# Nanobody changes against a Xanthobacter tagetidis acyl-CoA thioesterase

Target, acyl-CoA thioesterase from Xanthobacter tagetidis: MERAQDSAGAPEPGAPVSLDIKVRFSDLDASGHLNNANIVKYIEEARILYYKTVTGMAIPRDLDHWVLAEILVSYRAVGRFDDDIRITIKVPWIKRSSAGWAFTLTRLADGALIAEGSGVHVHVDQATGRGSAIPDRWRQAILDHEGIATGAPAG

Starting nanobody and first baseline, numbered sequentially along the chain: QVQLQESGGGLVQAGGSLRLSCAASGRTFNIFFMGWYRQAPGKERELVATIDSGGYAFYADSVRGRFTIARDNAKNTVYLQMNSLNPEDTAVYYCNARAFDFSERKFYDYWGQGTQVTVSS

Folding the sequences together gives this model.
């Protein structure tokens, strides 16, 4: 059983959030490959799409409370000019003030895995700069979308 | 941990059809890709088809137009419909899933036990 929730009233996982981006000439590094830094920017764009579509956050206003604490990217293959790249992003865990992200980047033409990885995004109190509770409405939306059972131990 | 269970293999005459199934269990909500690979005697394991969590599919050139991969996310099951089979499709077919393990913070490939497909001439 992959989910702990009873099927009565239990949400189905939402459609995976994916963003398709075409690699532009300006996204290349001096060697002619998709710049590793732009891969991080593509991941951010996908994360923004997730926030907008899953939680209904008002962008950019609600982002003022979020900081990227950590990102790890494993580069598996090079991206090239004019490739269509699909970024797929999920939230495998969520704690009181932080959420863990996982992502993949694939080339649509041949299915090649360009990059994959994870990161941590922290909700902060702007007045103190310290982690603060993720609002329940956003927390619940993420849990419902990802199909994460409520009542699971906080990590 | 993701566990994969294949079914649907067997013996079929050339020109025939077979449908393979693979059910995933365990921590399935972190699966990013599922797919089918095959290994014929004396050959390396090769990709047949993959499908991402959104349903976008990729096919090896040797099976394009004859095989169709589909995913039922509610059942965490992937299917491979194989039509117009020929003896060169004879192989052990393996289900694969690539999933993120948040406790290890890594992606892993998980494999089924394999199911034999034999196409007789």
């Amino acid at each position: 059983m992959e989910r702990a929730q009873d099927s009565a009233g239990a949400p189905e996982p939402g459609a995976p959030v994916s963003l398709d981006i075409k690699v532009r000439f300006s996204d290349l590094d001096a060697s002619g490959h998709l710049n590793n830094a732009n891969i991080v920017k593509y991941i951010e764009e996908a994360r923004i799409l997730y926030y907008k579509t899953v939680t209904g956050m008002a962008i950019p206003r609600d982002l003022d409370h979020w900081v990227l604490a950590e990102i790890l990217v494993s580069y598996r293959a090079v991206g090239r000019f004019d490739d269509d790249i699909r970024i797929t992003i999920k939230v495998p865990w969520i704690k009181r003030s932080s959420a863990g992200w996982a992502f993949t980047l694939t080339r649509l033409a041949d299915g090649a895995l360009i990059a994959e990885g994870s990161g941590v995004h922290v909700h902060v109190d702007q007045a103190t700069g310290r982690g603060s509770a993720i609002p329940d409405r956003w927390r619940q939306a993420i849990l419902d979308h990802e199909g994460i059972a409520t009542g699971a131990p906080a990590g | 941990q993701v566990q994969l269970q294949e079914s649907g293999g067997g013996l079929v005459q050339a020109g025939g059809s077979l449908r393979l199934s693979c059910a995933a269990s365990g921590r399935t909500f972190n699966i990013f890709f599922m797919g089918w690979y095959r290994q014929a005697p004396g050959k390396e394991r090769e990709l047949v088809a993959t499908i991402d969590s959104g349903g976008y599919a990729f096919y090896a050139d040797s099976v394009r137009g004859r095989f169709t991969i589909a995913r039922d996310n509610a059942k965490n099951t992937v299917y491979l419909q194989m039509n117009s089979l020929n003896p060169e499709d004879t192989a052990v077919y393996y289900c694969n899933a690539r999933a993120f393990d948040f406790s290890e913070r890594k992606f892993y490939d998980y494999w089924g036990q394999g199911t034999q497909v034999t196409v007789s001439s």

All structures and binding outcomes here are computed predictions, not measurements.

## CDR1 and its neighbouring loops

Might a candidate with F32Y and F100L be expected to bind more poorly?

Prediction: Yes, far more poorly. In the baseline, CDR1's Phe32 lies against target Thr88, Lys90, Ala102, Phe103 and Thr104, while CDR3's Phe100 covers target Pro92, Ala102 and Ser118. The candidate cannot be placed reliably. Adding a hydroxyl to one ring and removing the other may spoil their fit around target Ala102.

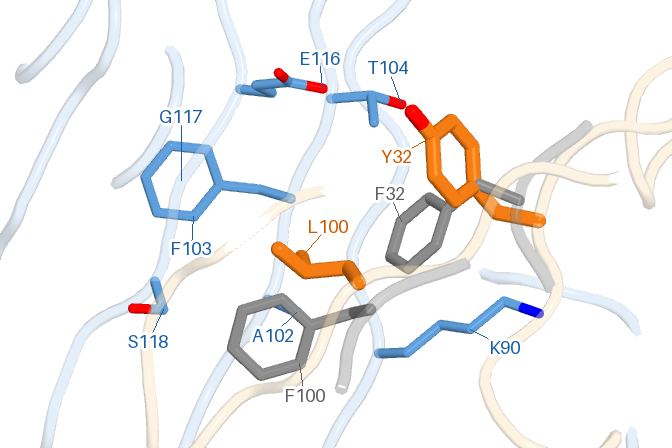
F32Y and F100L laid onto the baseline pose near target Lys90, Ala102 and Ser118, with old side chains gray, new ones orange and target residues blue. The close-ups each come from a single predicted structure, whose polar contacts are dashed; the discussion ignores those that don't recur across predictions.

True or false: N30W with F32Y changes binding very little.

Prediction: False; binding deteriorates sharply. CDR1's Asn30 rests on target Pro92 in the baseline, but the candidate's position is uncertain. Tryptophan may be too bulky there, or the recurring Tyr32 may be responsible.

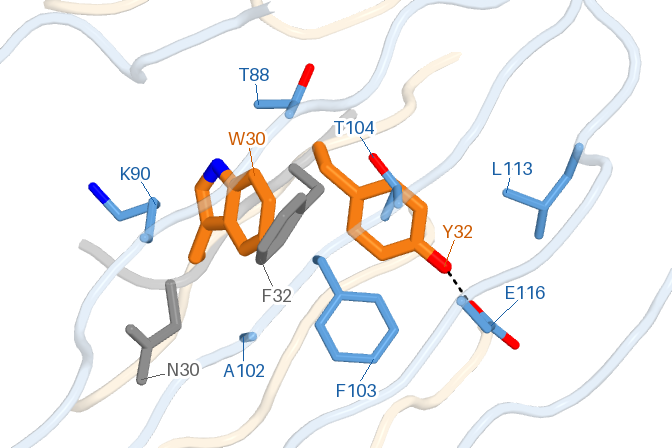
N30W and F32Y, with target Thr88, Lys90 and Ala102.

Is G54R with Y56R likely to harm binding?

Prediction: Yes, severely. In CDR2, Gly54 grazes target Pro16, while Tyr56 leans on target Arg86 and Leu108 and hydrogen-bonds to the latter's backbone. No dependable pose emerges. The new positive charges could repel target Arg86, and losing the ring or glycine's flexibility could also matter.

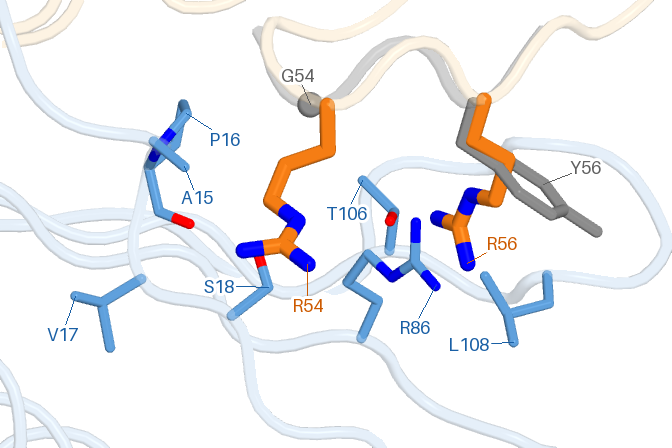
G54R and Y56R laid onto the baseline pose near target Pro16, Arg86 and Leu108.

Might F29L with F102Y weaken binding?

Prediction: No; this candidate should bind better, and it becomes the baseline. CDR1's Leu29 keeps the backbone hydrogen bond to target Lys90, which needs no particular side chain. CDR3's Tyr102 sits against target Pro92 and Trp93 as phenylalanine does, a suitable setting for an aromatic ring. These unchanged contacts do not explain the gain.

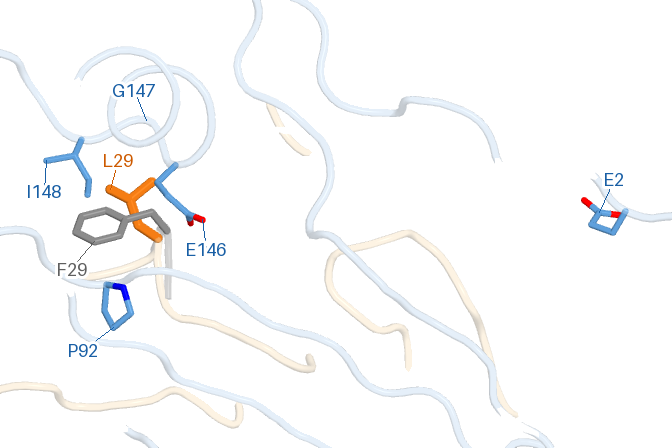
F29L, with target Pro92, Glu146 and Gly147.

## CDR2 and the target's loops

True or false: S53W with F58H makes little difference to binding.

Prediction: False; binding worsens, so the baseline stays. In CDR2, Trp53 extends serine's contact with target Pro16 to Gly14 and Ala15. His58 retains phenylalanine's contacts with target Asp110 and Gly111 and adds a hydrogen bond to the Asp110 backbone. However, binder Asn30 leaves target Pro92, and binder Ile31 loses its backbone hydrogen bond to target Lys90. The CDR2 gains seem to come at CDR1's expense.

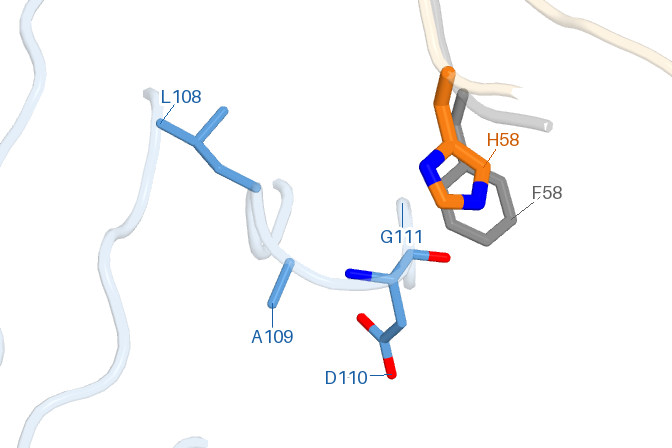
F58H, with target Asp110 and Gly111.

Is I31D with S53T likely to be harmful?

Prediction: Yes, very harmful. The baseline's Ile31 bonds through its backbone to target Lys90, and its Ser53 touches target Pro16; the candidate has no trustworthy placement. Aspartate could in principle keep that bond, but its charge may unsettle CDR1, or branched threonine may fit less easily than serine.

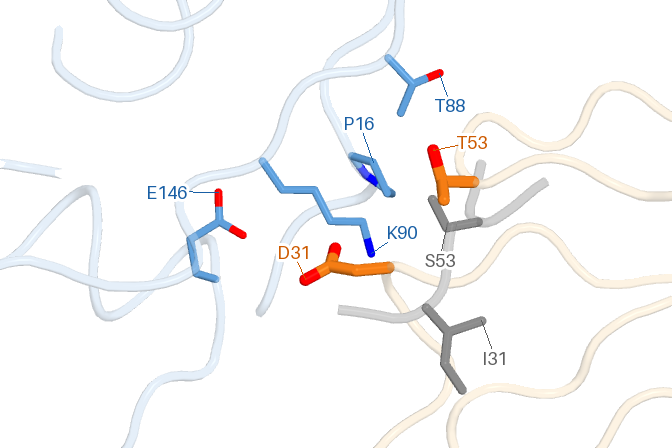
I31D and S53T laid onto the baseline pose near target Pro16 and Lys90.

Might a candidate with F32Y and S53R bind more poorly?

Prediction: Yes, much more poorly. Its pose is too uncertain to show whether the contacts at binder positions 32 and 53 survive. Arginine puts a long, charged chain where little serine meets target Pro16. Each replacement tried there is larger, which may suggest limited room, though Tyr32 is again a suspect.

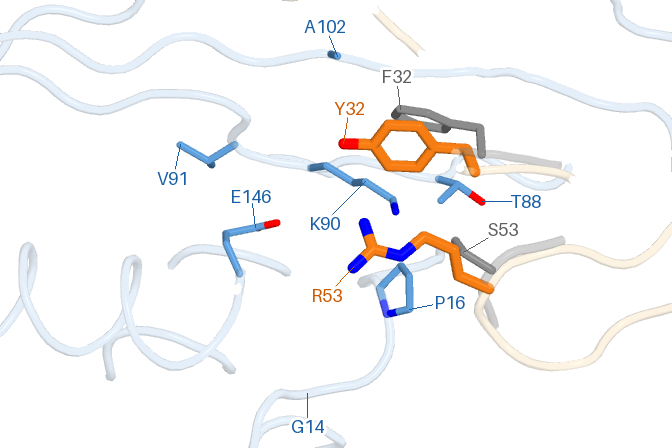
F32Y and S53R laid onto the baseline pose near target Pro16, Lys90 and Ala102.

True or false: N30M with F58L leaves binding nearly unchanged.

Prediction: False; binding improves, and both changes join F29L and F102Y in the baseline. Met30 keeps asparagine's contact with target Pro92 and also reaches target Ala4 and Lys90. Its flexible, nonpolar chain plausibly suits these residues' hydrocarbon parts. Leu58 stays against target Asp110 but gives up Gly111. Elsewhere, binder Arg98 gains contact with target Leu113, and binder Tyr56 leaves target Arg86. Either change could account for the improvement.

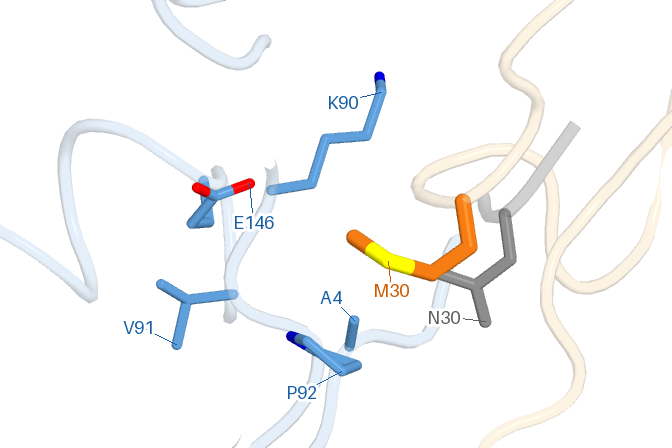
N30M, with target Ala4, Lys90 and Pro92.

## The aromatic rings of CDR3 and CDR1

Is Y102M with F107K likely to hurt binding?

Prediction: Yes, badly. The baseline's Tyr102 now touches target Arg3 and Ala4 as well as Pro92 and Trp93, and its Phe107 lies over target Thr104, Glu116 and Gly117. The candidate cannot be positioned with confidence. Lysine might seem a good partner for target Glu116, but flexible chains probably replace these flat surfaces poorly.

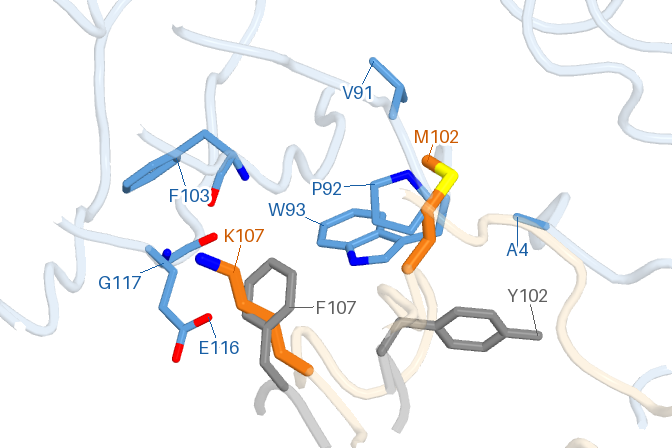
Y102M and F107K laid onto the baseline pose near target Pro92, Trp93 and Glu116.

Might L58D with F100Y be expected to weaken binding?

Prediction: Yes, greatly, with no reliable pose. Aspartate brings a negative charge to where binder Leu58 meets target Asp110, inviting repulsion. Tyrosine adds a hydroxyl where binder Phe100 meets target Pro92, Ala102 and Ser118, possibly crowding the site.

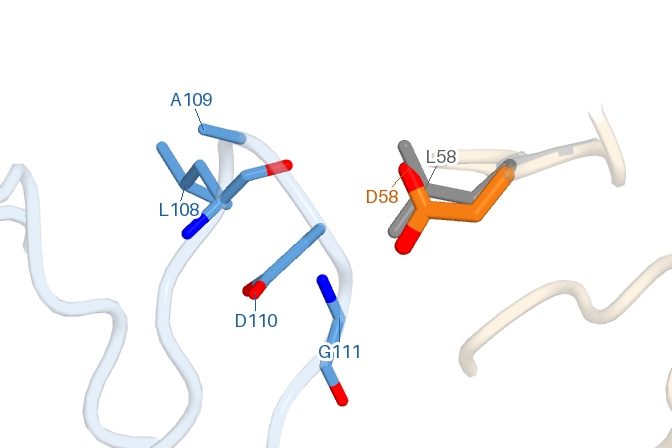
L58D laid onto the baseline pose near target Asp110 and Gly111.

True or false: R27Y with F33Y changes binding very little.

Prediction: True, and neither change is carried forward. Both positions lie in CDR1. Position 27 trades a glancing contact with target Gly155 for one with Pro92. Phe33 rests on target Thr104 and Thr106, whereas Tyr33 only brushes target Thr106 and Leu113. Binder Phe107 gains contact with target Phe103, perhaps offsetting that looser fit.

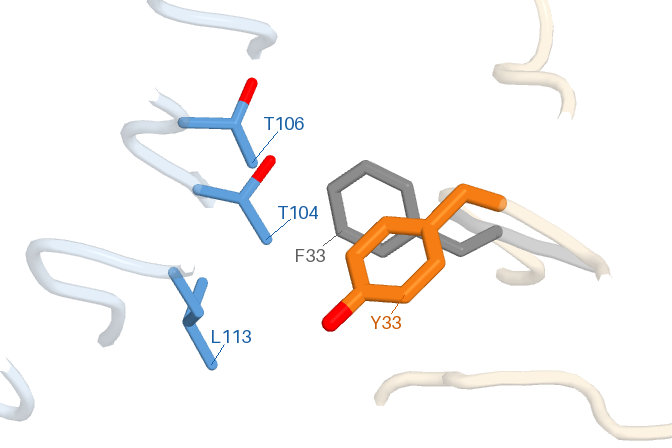
F33Y, with target Thr104, Thr106 and Leu113.

Is F32P with F100R likely to damage binding?

Prediction: Yes, heavily; the candidate's placement is unresolved. Both binder rings that meet target Ala102 are gone. Proline offers less surface and constrains the CDR1 backbone, while arginine brings charge to a largely nonpolar patch, so either could be costly.

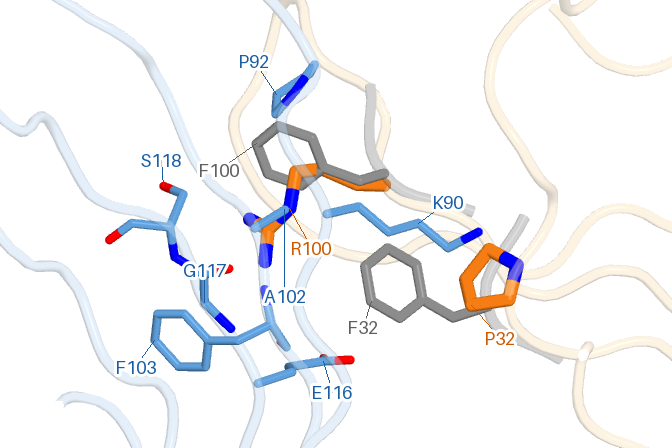
F32P and F100R laid onto the baseline pose near target Lys90, Pro92 and Ala102.

## The target's strands and their edges

Might a candidate with F32Y and L58F bind less well?

Prediction: Yes, far less well. Phe58 touches target Asp110 just as leucine does. Tyr32 keeps phenylalanine's contacts and adds a hydrogen bond to the backbone of target Ala102, but binder Leu29 loses its backbone bond to target Lys90. Accommodating the hydroxyl may displace CDR1. Since Phe58 merely restores the starting residue, and every Tyr32 candidate so far fares badly, Tyr32 is the likelier cause.

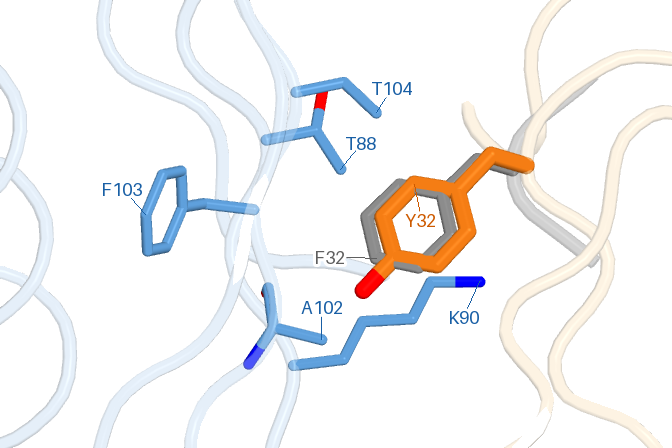
F32Y, with target Thr88, Lys90, Ala102, Phe103 and Thr104.

True or false: R27H with F107S has little effect on binding.

Prediction: False; binding falls steeply, and no convincing pose is found. Binder Arg27 hardly reaches target Gly155, and an earlier candidate tolerates its replacement. That points tentatively to Ser107, which is too small to cover target Thr104, Glu116 and Gly117 as the ring does.

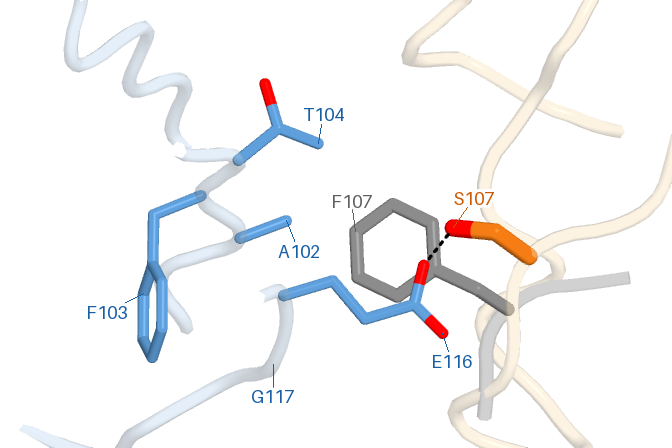
F107S, with target Thr104, Glu116 and Gly117.

Is L29D with F32Y likely to be harmful to binding?

Prediction: Yes, strongly. The baseline's Leu29 touches target Ala4 besides bonding to Lys90, while the candidate's contacts cannot be established. Aspartate may suit a site that accepts phenylalanine and leucine poorly, but Tyr32 could explain the loss by itself.

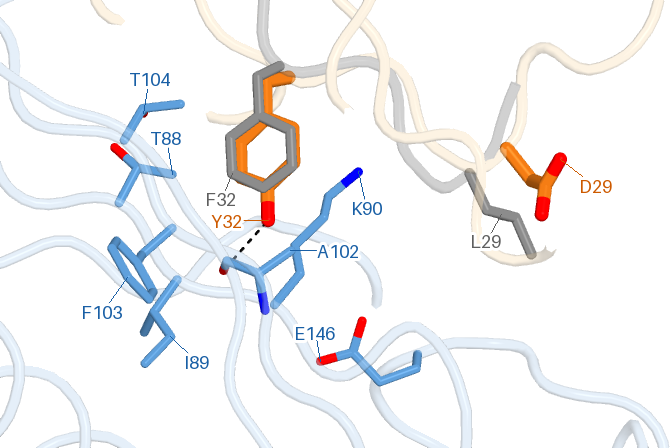
L29D and F32Y, with target Lys90, Ala102 and Glu146.

Might D52L with F100M be expected to weaken binding?

Prediction: Yes, by a wide margin. CDR2's Leu52 touches target Thr106 but forfeits aspartate's salt bridge to target Arg86. Met100 keeps target Ala102 and Ser118 but loses Pro92. The nanobody shifts, and its Ser53 gains hydrogen bonds to target Ser18 and Arg86 and contact with Thr88. Meanwhile, binder Leu29 loses its bond to target Lys90, binder Phe33 leaves target Thr104, and binder Tyr102 leaves target Trp93. The new bonds apparently cannot repay those losses.

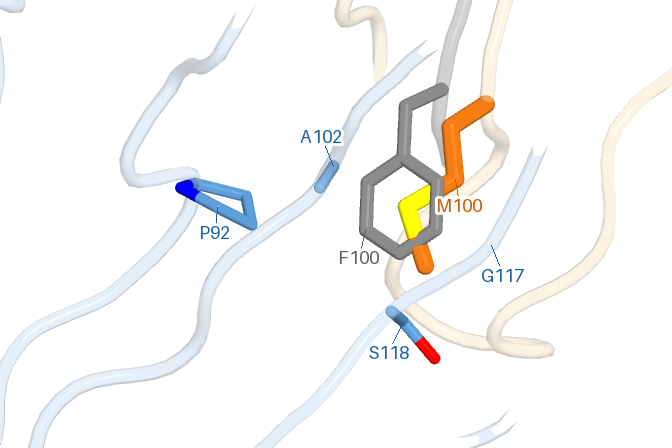
F100M, with target Pro92, Ala102 and Ser118.

## What this target wants

The best design carries F29L, N30M, F58L and F102Y. It is predicted to bind far better than the starting nanobody, with a confidently modelled interface.

Its sequence: QVQLQESGGGLVQAGGSLRLSCAASGRTLMIFFMGWYRQAPGKERELVATIDSGGYALYADSVRGRFTIARDNAKNTVYLQMNSLNPEDTAVYYCNARAFDYSERKFYDYWGQGTQVTVSS

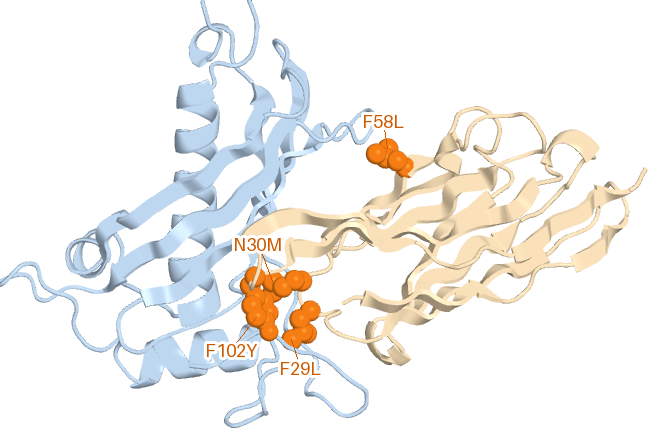
The final complex, with the target pale blue, the binder pale orange and side chains that differ from the start as orange spheres.

The predictions favor aromatic rings over the target's strands and the Pro92 loop: phenylalanine at binder positions 32, 100 and 107, and tyrosine at 102. They also favor CDR1 keeping its backbone hydrogen bonds from positions 29 and 31 to target Lys90, with nonpolar Leu29, Met30 and Ile31. Binder positions 27 and 33 appear more forgiving.

In CDR2, the favored design has a small Ser53 by target Pro16, Tyr56 against target Leu108 and uncharged Leu58 by target Asp110. Binder Asp52, Arg98 and Arg105 form modelled salt bridges to target Arg86, Glu116 and Glu70 respectively, although the two arginines are untested.

The predictions disfavor tyrosine at binder position 32, replacing Phe100 or Phe107, placing like charges beside target Arg86 or Asp110, and gaining contacts at the cost of CDR1's hold on target Lys90. Because every candidate pairs its changes, these preferences for individual positions remain inferences.